Side-chain replacements in a nanobody against a Sistotremastrum lectin domain

The target is a jacalin-type lectin domain-containing protein from Sistotremastrum, possibly a single domain of it.

Target sequence: MSELSGIFEYQPLPPNHSIYARFNIGSLSFEYTGSISSHSGNNIPLSSQYATVYFNNFGELIGQSTFQGTIGTIDRLTVEIKLSSGVLIRALLSSTYFPAAEIGGVGSWRLIQSSGTSIHSQAPED

Starting nanobody, numbered sequentially like the target: QVQLVESGGGLVQVGGSLRLSCVVSGSTSGAGVMGWYRQAPGKRREMVADITYDGITLYAGSVKGRFTISRDNAKKTSYLQMNNVKPEDTGVYYCRLLTTGSYWGQGTQVTVSS

Structure prediction before any mutation:
Amino acid sequence: MSELSGIFEYQPLPPNHSIYARFNIGSLSFEYTGSISSHSGNNIPLSSQYATVYFNNFGELIGQSTFQGTIGTIDRLTVEIKLSSGVLIRALLSSTYFPAAEIGGVGSWRLIQSSGTSIHSQAPED
Amino acid sequence: QVQLVESGGGLVQVGGSLRLSCVVSGSTSGAGVMGWYRQAPGKRREMVADITYDGITLYAGSVKGRFTISRDNAKKTSYLQMNNVKPEDTGVYYCRLLTTGSYWGQGTQVTVSS
């Protein structure tokens, strides 16, 4: 099981009605954007700068997957989102979040590679 | 299109060493995550090692300390140095390039014999 650090955002209100997470390793970013289709509980938006994704290999961080999760679990201080692939996203909250929100939906990963620059003193990158 | 071609597979004695290479060609910059996976008969394909464009590596626990993945971005090539090989390392080794999806090579056989 491998881990990457990143951010998480919960935007349950129109027009967004979504979750968002981004995880970085070097110049790569793995971005998950999920559309919420089932929702109960708290609809106050939040963000966390302390998210972690747990995965087995980078191929699990591509394509579409469904998600189910809870905002405000484990002493009201945690976000837990489980993807149908078995990937887990967990985020720490700076204050308690109550009542909890239960959410589900469909989302997708996007891989973003930072562009290299033209190199006058190094081998070129494509 | 994008092609991945593995080489360097073959027969190796227990405790020996072998070096695999994977060259990426076609209309791609080669940016992304390169990796090596293996499949023994009757088993599912498993991750062996991944390496990012910046050279950050991940290894399966079963090969950590024995195998080393590296890449040469100018040549669009990844390498898997296999040291102190064991019978359980036997299998078909596939390279992968991960960008917006996965591109796979055809595989190269590694057989560890006593």
């Amino acid at each position: 099981m491998s881990e990457l650090s990143g951010i998480f955002e919960y935007q349950p209100l129109p027009p967004n009605h979504s979750i968002y997470a981004r995880f970085n390793i070097g110049s790569l970013s793995f971005e998950y954007t999920g559309s919420i289709s089932s929702h109960s509980g708290n609809n106050i938006p939040l963000s966390s700068q302390y998210a972690t994704v747990y995965f087995n290999n980078f191929g699990e961080l591509i394509g579409q997957s469904t998600f189910q999760g809870t905002i405000g679990t484990i002493d009201r201080l945690t976000v837990e989102i489980k993807l149908s692939s078995g990937v887990l996203i967990r985020a720490l909250l700076s204050s308690t979040y109550f009542p909890a929100a239960e959410i589900g939906g469909v989302g997708s990963w996007r891989l973003i590679q930072s562009s290299g620059t033209s190199i006058h003193s190094q081998a070129p990158e494509d | 299109q994008v092609q991945l071609v593995e080489s360097g597979g073959g027969l190796v004695q227990v405790g020996g060493s072998l070096r695999l290479s994977c060259v990426v060609s076609g209309s791609t910059s080669g940016a992304g995550v390169m990796g090596w996976y293996r499949q023994a008969p009757g088993k599912r394909r498993e991750m062996v090692a991944d390496i990012t464009y910046d050279g950050i590596t991940l290894y399966a626990g079963s090969v950590k300390g024995r195998f080393t993945i590296s890449r040469d971005n100018a040549k669009k090539t990844s390498y898997l140095q296999m040291n102190n090989v064991k019978p359980e390392d036997t299998g078909v080794y596939y390279c992968r390039l991960l960008t917006t999806g996965s591109y796979w090579g055809q595989g190269t056989q590694v057989t560890v014999s006593s």

All structures and binding effects described here come from computation, not from experiment.

Step 1. D54S replaces the binder's Asp54, in CDR2, which hydrogen-bonds to the side chain and backbone of target Ser27. The prediction flags a possible large loss of affinity, and the starting design remains the running best. No reliable bound arrangement emerges. Serine is shorter and uncharged, so it probably cannot reproduce the carboxylate's hold on this loop.

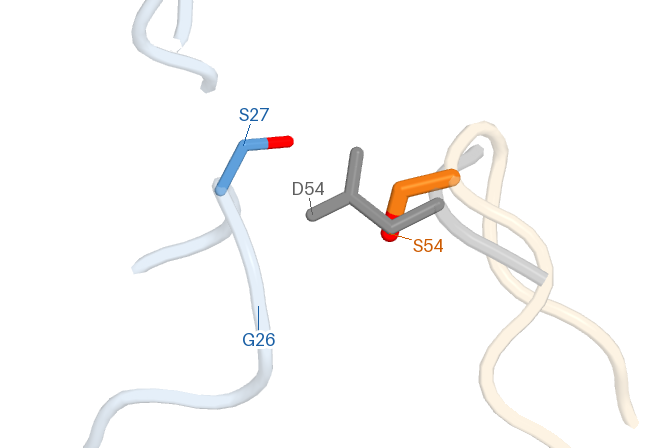
D54S beside target Gly26 and Ser27, with the old side chain gray, the new one orange and target residues blue. Here and below, any dashes link polar atoms that lie close in one sampled model; the text goes by what most predictions agree on, which may be fewer bonds.

Step 2. D50N turns CDR2's Asp50, which lies against target Phe58, into its amide. With D50N in place, predicted binding falls steeply, and the replacement is dropped. The complex cannot be modelled with confidence. Since size hardly changes, the charge or hydrogen-bonding pattern may matter, though the Phe58 contact alone does not explain this.

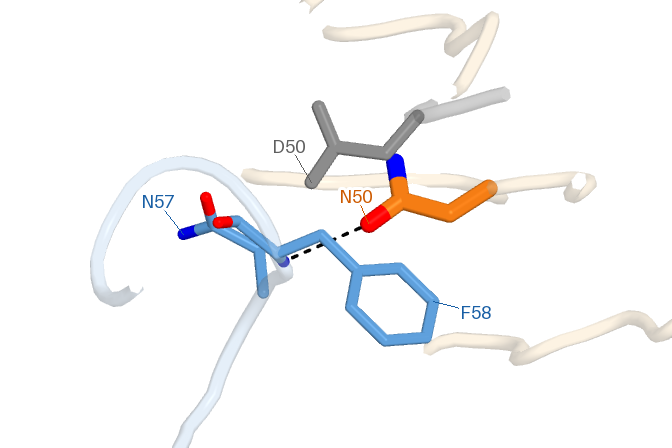
D50N with target Asn57 and Phe58.

Step 3. T100N changes CDR3's Thr100, which has no stable contact with the target. The binder bearing T100N is predicted to stick better and becomes the running best. It repositions, and Asn100 rests against target Leu111 and hydrogen-bonds to its backbone. The amide likely reaches a strand that threonine could not.

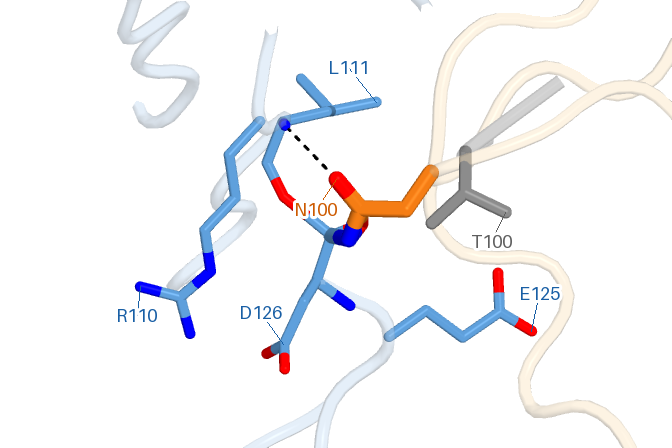
T100N with target Arg110, Leu111, Glu125 and Asp126.

Step 4. L58E puts an acid in place of CDR2's Leu58, which sits against target Ser2, Phe55 and Phe58. The prediction flags a possible affinity loss, so leucine stays. The binder shifts, and Glu58 hydrogen-bonds to Ser2 but leaves both rings. That bond seems a poor trade for nonpolar packing.

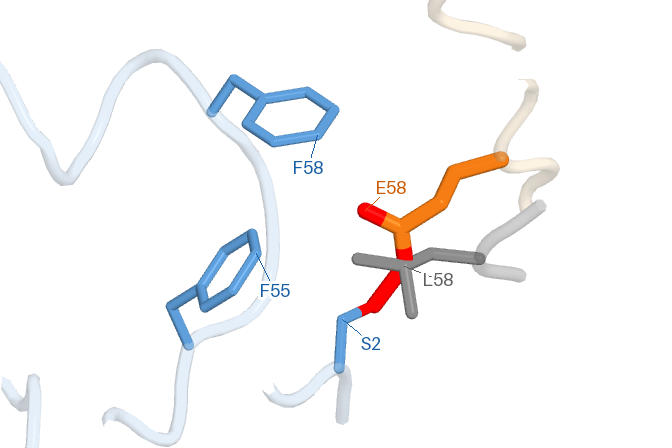
L58E with target Ser2, Phe55 and Phe58.

Step 5. N100Y replaces the binder's Asn100, the partner of target Leu111. With tyrosine in place, computed binding falls, and asparagine is kept. Tyr100 finds no lasting contact, suggesting that a large ring cannot do the compact amide's job at the backbone.

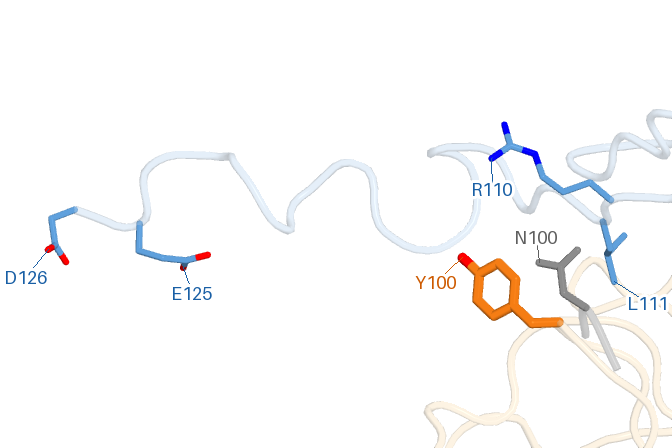
N100Y with target Arg110, Leu111, Glu125 and Asp126.

Step 6. S29N lengthens CDR1's Ser29, which only grazes target Thr117 and Glu125. This binder is expected to stick about as well as the running best, which is retained. In a shifted pose, Asn29 hydrogen-bonds to the backbone of target Ser118 and leans on Ile119, while binder Tyr53 meets target Thr117. The added contacts do not explain the level result.

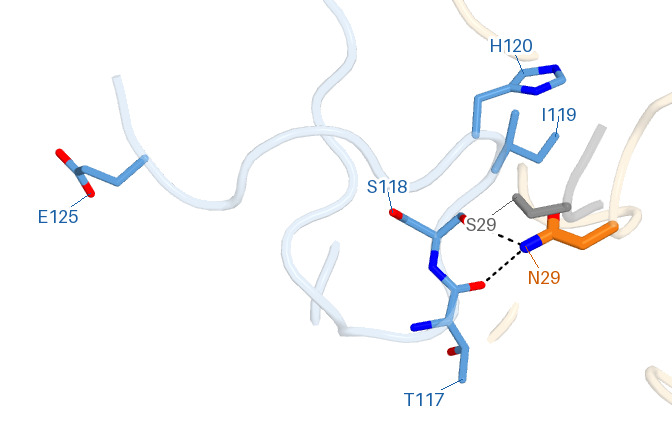
S29N with target Thr117, Ser118, Ile119, His120 and Glu125.

Step 7. D54Y and L97V come together. In the binder, Asp54 bonds to target Ser27, while CDR3's Leu97 makes no consistent contact. The prediction flags a possible large affinity loss, and neither is kept. No dependable pose results. Losing the Ser27 bonds is a plausible cause, but this pair cannot separate the effects.

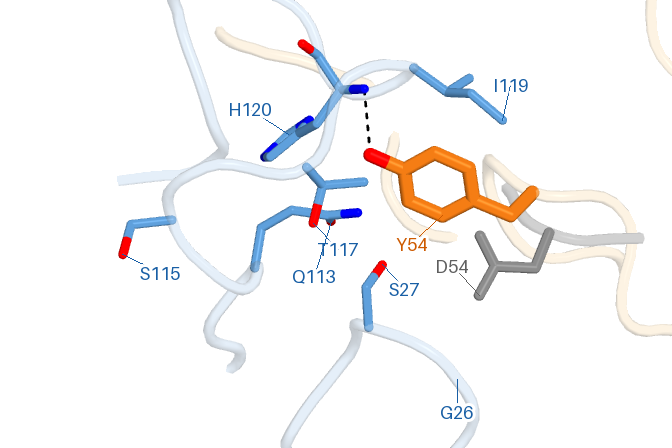
D54Y with nearby target residues, including Gly26, Ser27, Gln113 and Ser115.

Step 8. D54Y alone exchanges the same Ser27-bonded aspartate, leaving binder Leu97 intact. With it in place, predicted binding falls sharply, and Asp54 stays. Again the binder cannot be placed confidently, so D54Y suffices without L97V. Small serine and bulky tyrosine both fare badly, which points to a need for the carboxylate.

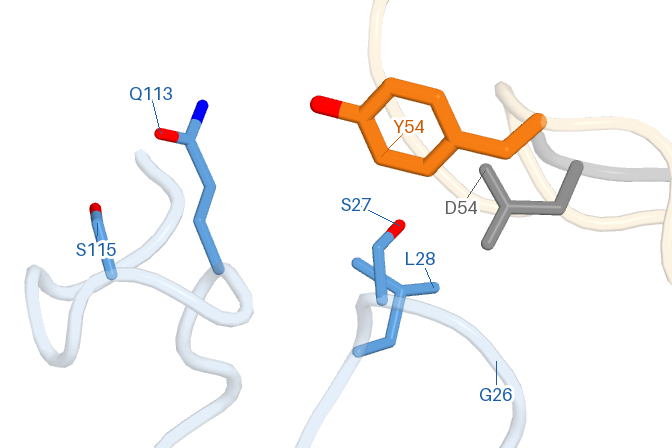
D54Y with target Gly26, Ser27, Leu28, Gln113 and Ser115.

Step 9. N100L swaps the binder's Asn100, bonded to the backbone of target Leu111, for a nonpolar residue of similar size. The variant is predicted to stick far worse than the running best and is set aside. The pose changes and binder Asp54 now packs against target Ser27, but Leu100 holds no steady contact. Size alone appears insufficient without hydrogen bonding.

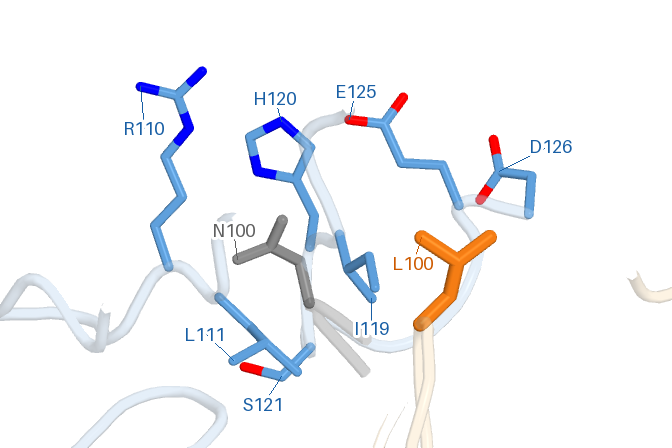
N100L with nearby target residues, including Arg110, Leu111, Ile119 and His120.

Step 10. L58I rebranches the binder's Leu58, which touches target Ser2, Phe55 and Phe58. The prediction flags a possible neutral change for affinity, and leucine stays. Ile58 gives up Ser2 but keeps both phenylalanines, so the rings are probably the contacts that count.

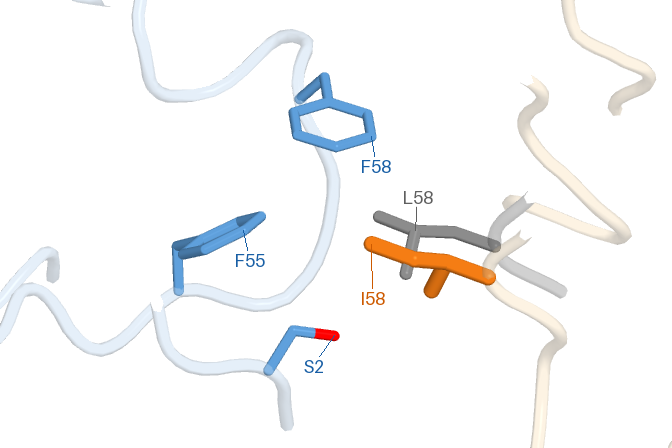
L58I with target Ser2, Phe55 and Phe58.

Step 11. L58H and L97Y replace two binder leucines: Leu58, against target Ser2, Phe55 and Phe58, and Leu97, which has no regular partner. With both in place, modelled binding falls, and the pair is discarded. His58 keeps those neighbours and adds a hydrogen bond to Ser2, while Tyr97 engages nothing steadily. The binder shifts, and its Asn100 stops packing against target Leu111. Polarity at position 58 may be unwelcome, but either replacement could be responsible.

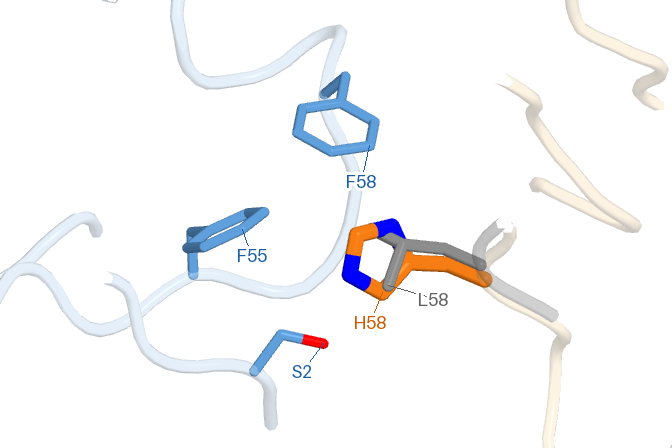
L58H with target Ser2, Phe55 and Phe58.

Step 12. L97E and L98I alter neighbours in CDR3. Leu97 has no steady partner, and Leu98 here contacts target Phe58, Gly59 and Ile62. The binder bearing both is predicted to stick better and becomes the running best. In an adjusted pose, Ile98 keeps Phe58 and Ile62 but leaves Gly59, and Glu97 makes no persistent contact. These contacts do not explain the gain, and neither replacement can take sole credit.

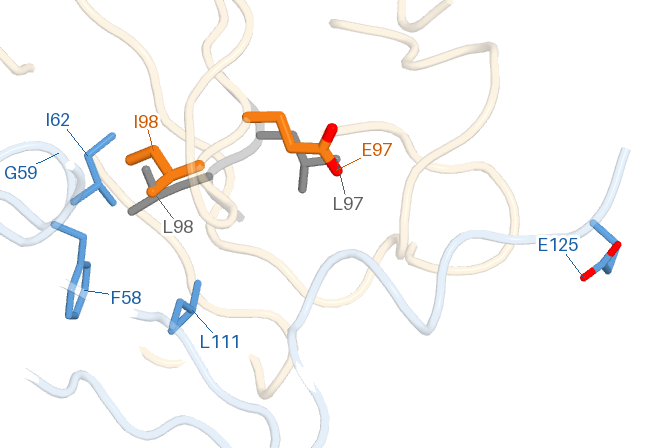
L98I and L97E with target Phe58, Gly59, Ile62, Leu111 and Glu125.

Step 13. V33I adds a carbon to CDR1's Val33, which rests on target Phe58. The prediction flags a possible affinity gain, and this design becomes the running best. Ile33 keeps Phe58 and also reaches target Leu28 and Phe30, likely filling spare room among these hydrophobic side chains.

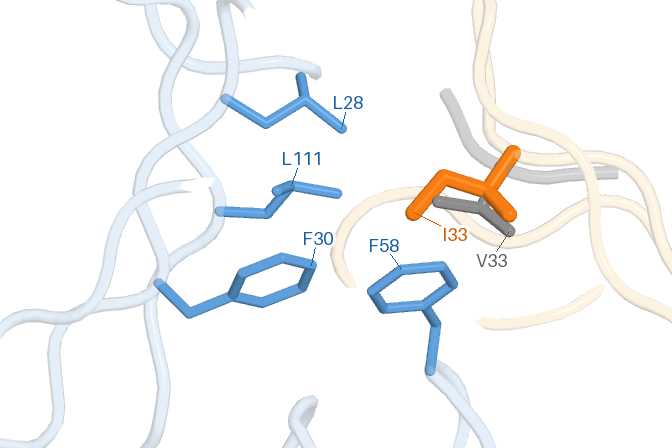
V33I with target Leu28, Phe30, Phe58 and Leu111.

Step 14. I98F and Y103R both change CDR3. Ile98 contacts target Phe58 and Ile62, while Tyr103 lies against target Ser121 and hydrogen-bonds to it and to the Ala123 backbone. With both in place, predicted binding falls, and neither is carried forward. Phe98 keeps the old partners and adds Gly59, Arg103 has no stable contact, and binder Asn100 loses its packing on target Leu111. The ring's bulk or the new charge may unsettle CDR3, but their effects are not separated.

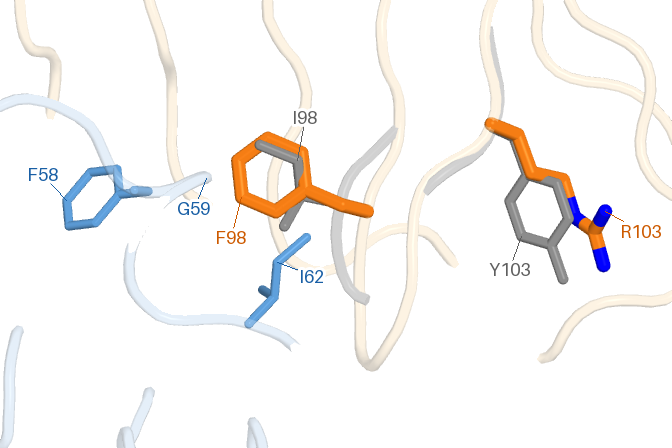
I98F and Y103R, with the old binder laid onto the new pose and target Phe58, Gly59 and Ile62 drawn.

Step 15. Y103L removes the binder's Tyr103 ring and hydroxyl, at the contact with target Ser121 and Ala123. This binder is predicted to stick about as well as the running best, so tyrosine stays. Leu103 merely brushes Ser121. Tyrosine's hydrogen bonds thus seem dispensable, and their loss alone is unlikely to explain step 14.

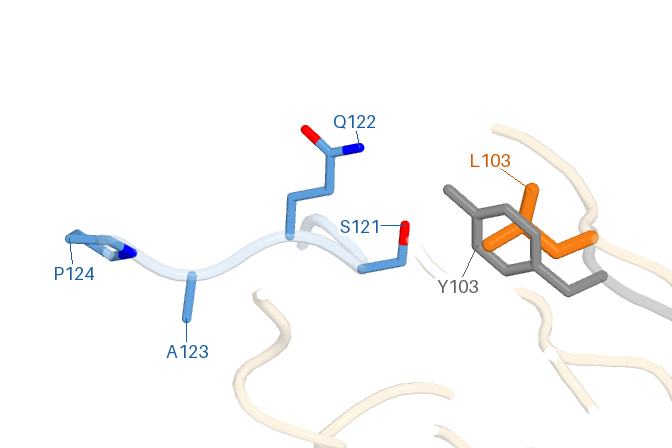
Y103L with target Ser121, Gln122, Ala123 and Pro124.

Step 16. N100F replaces the binder's Asn100, which now hydrogen-bonds to the backbones of target Leu111 and Ile119 and packs against Leu111. The prediction flags a possible large affinity loss, and asparagine is retained. The binder moves, and Phe100 settles against target His120, Gln122 and Pro124. That packing apparently cannot make up for the backbone bonds.

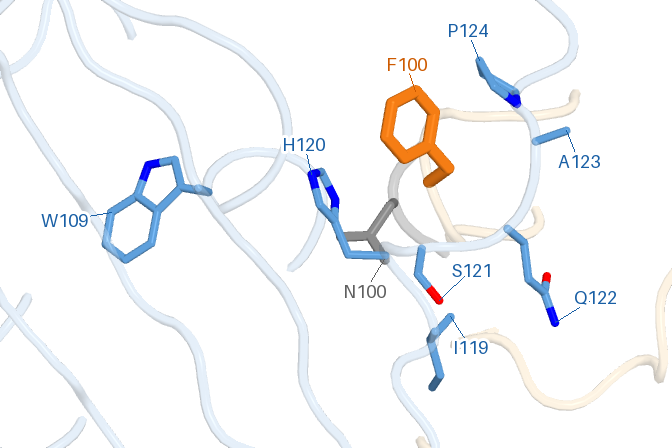
N100F with nearby target residues, including Ile119, His120, Gln122 and Pro124.

The best design overall comes from step 13 and carries V33I, L97E, L98I and T100N. It is predicted to bind far better than the start, with moderate confidence in the modelled interface.

Final sequence: QVQLVESGGGLVQVGGSLRLSCVVSGSTSGAGIMGWYRQAPGKRREMVADITYDGITLYAGSVKGRFTISRDNAKKTSYLQMNNVKPEDTGVYYCREITNGSYWGQGTQVTVSS

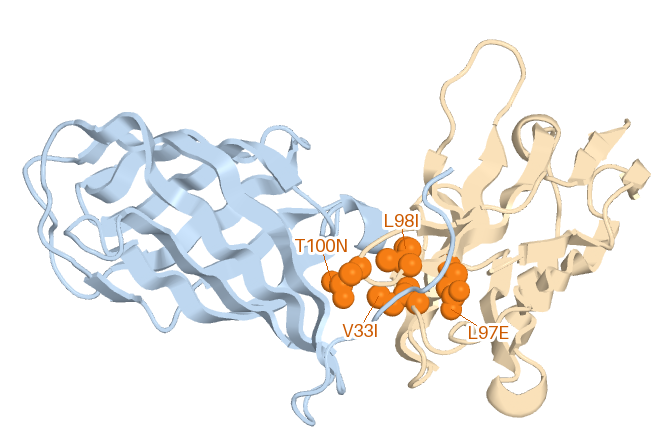
The whole final complex, with the target pale blue, the binder pale orange and side chains that differ from the start as orange spheres.

For this target, the predictions favor aliphatic side chains around its Phe58. Isoleucine at binder position 33 extends that packing to target Leu28 and Phe30, and leucine or isoleucine at 58 covers target Phe55. Isoleucine at 98 meets target Ile62, though it is favored only as tested, together with Glu97.

They also favor specific polar groups where the target offers backbone: binder Asp54 at Ser27, Asp50 at Phe58, and Asn100 at Leu111 and Ile119. Replacements to avoid are serine or tyrosine at 54, asparagine at 50, glutamate at 58, and leucine or the aromatics tried at 100, along with the pairs L58H with L97Y and I98F with Y103R. Binder positions 29 and 103 look more tolerant, since gaining or losing hydrogen bonds there can leave predicted binding about level.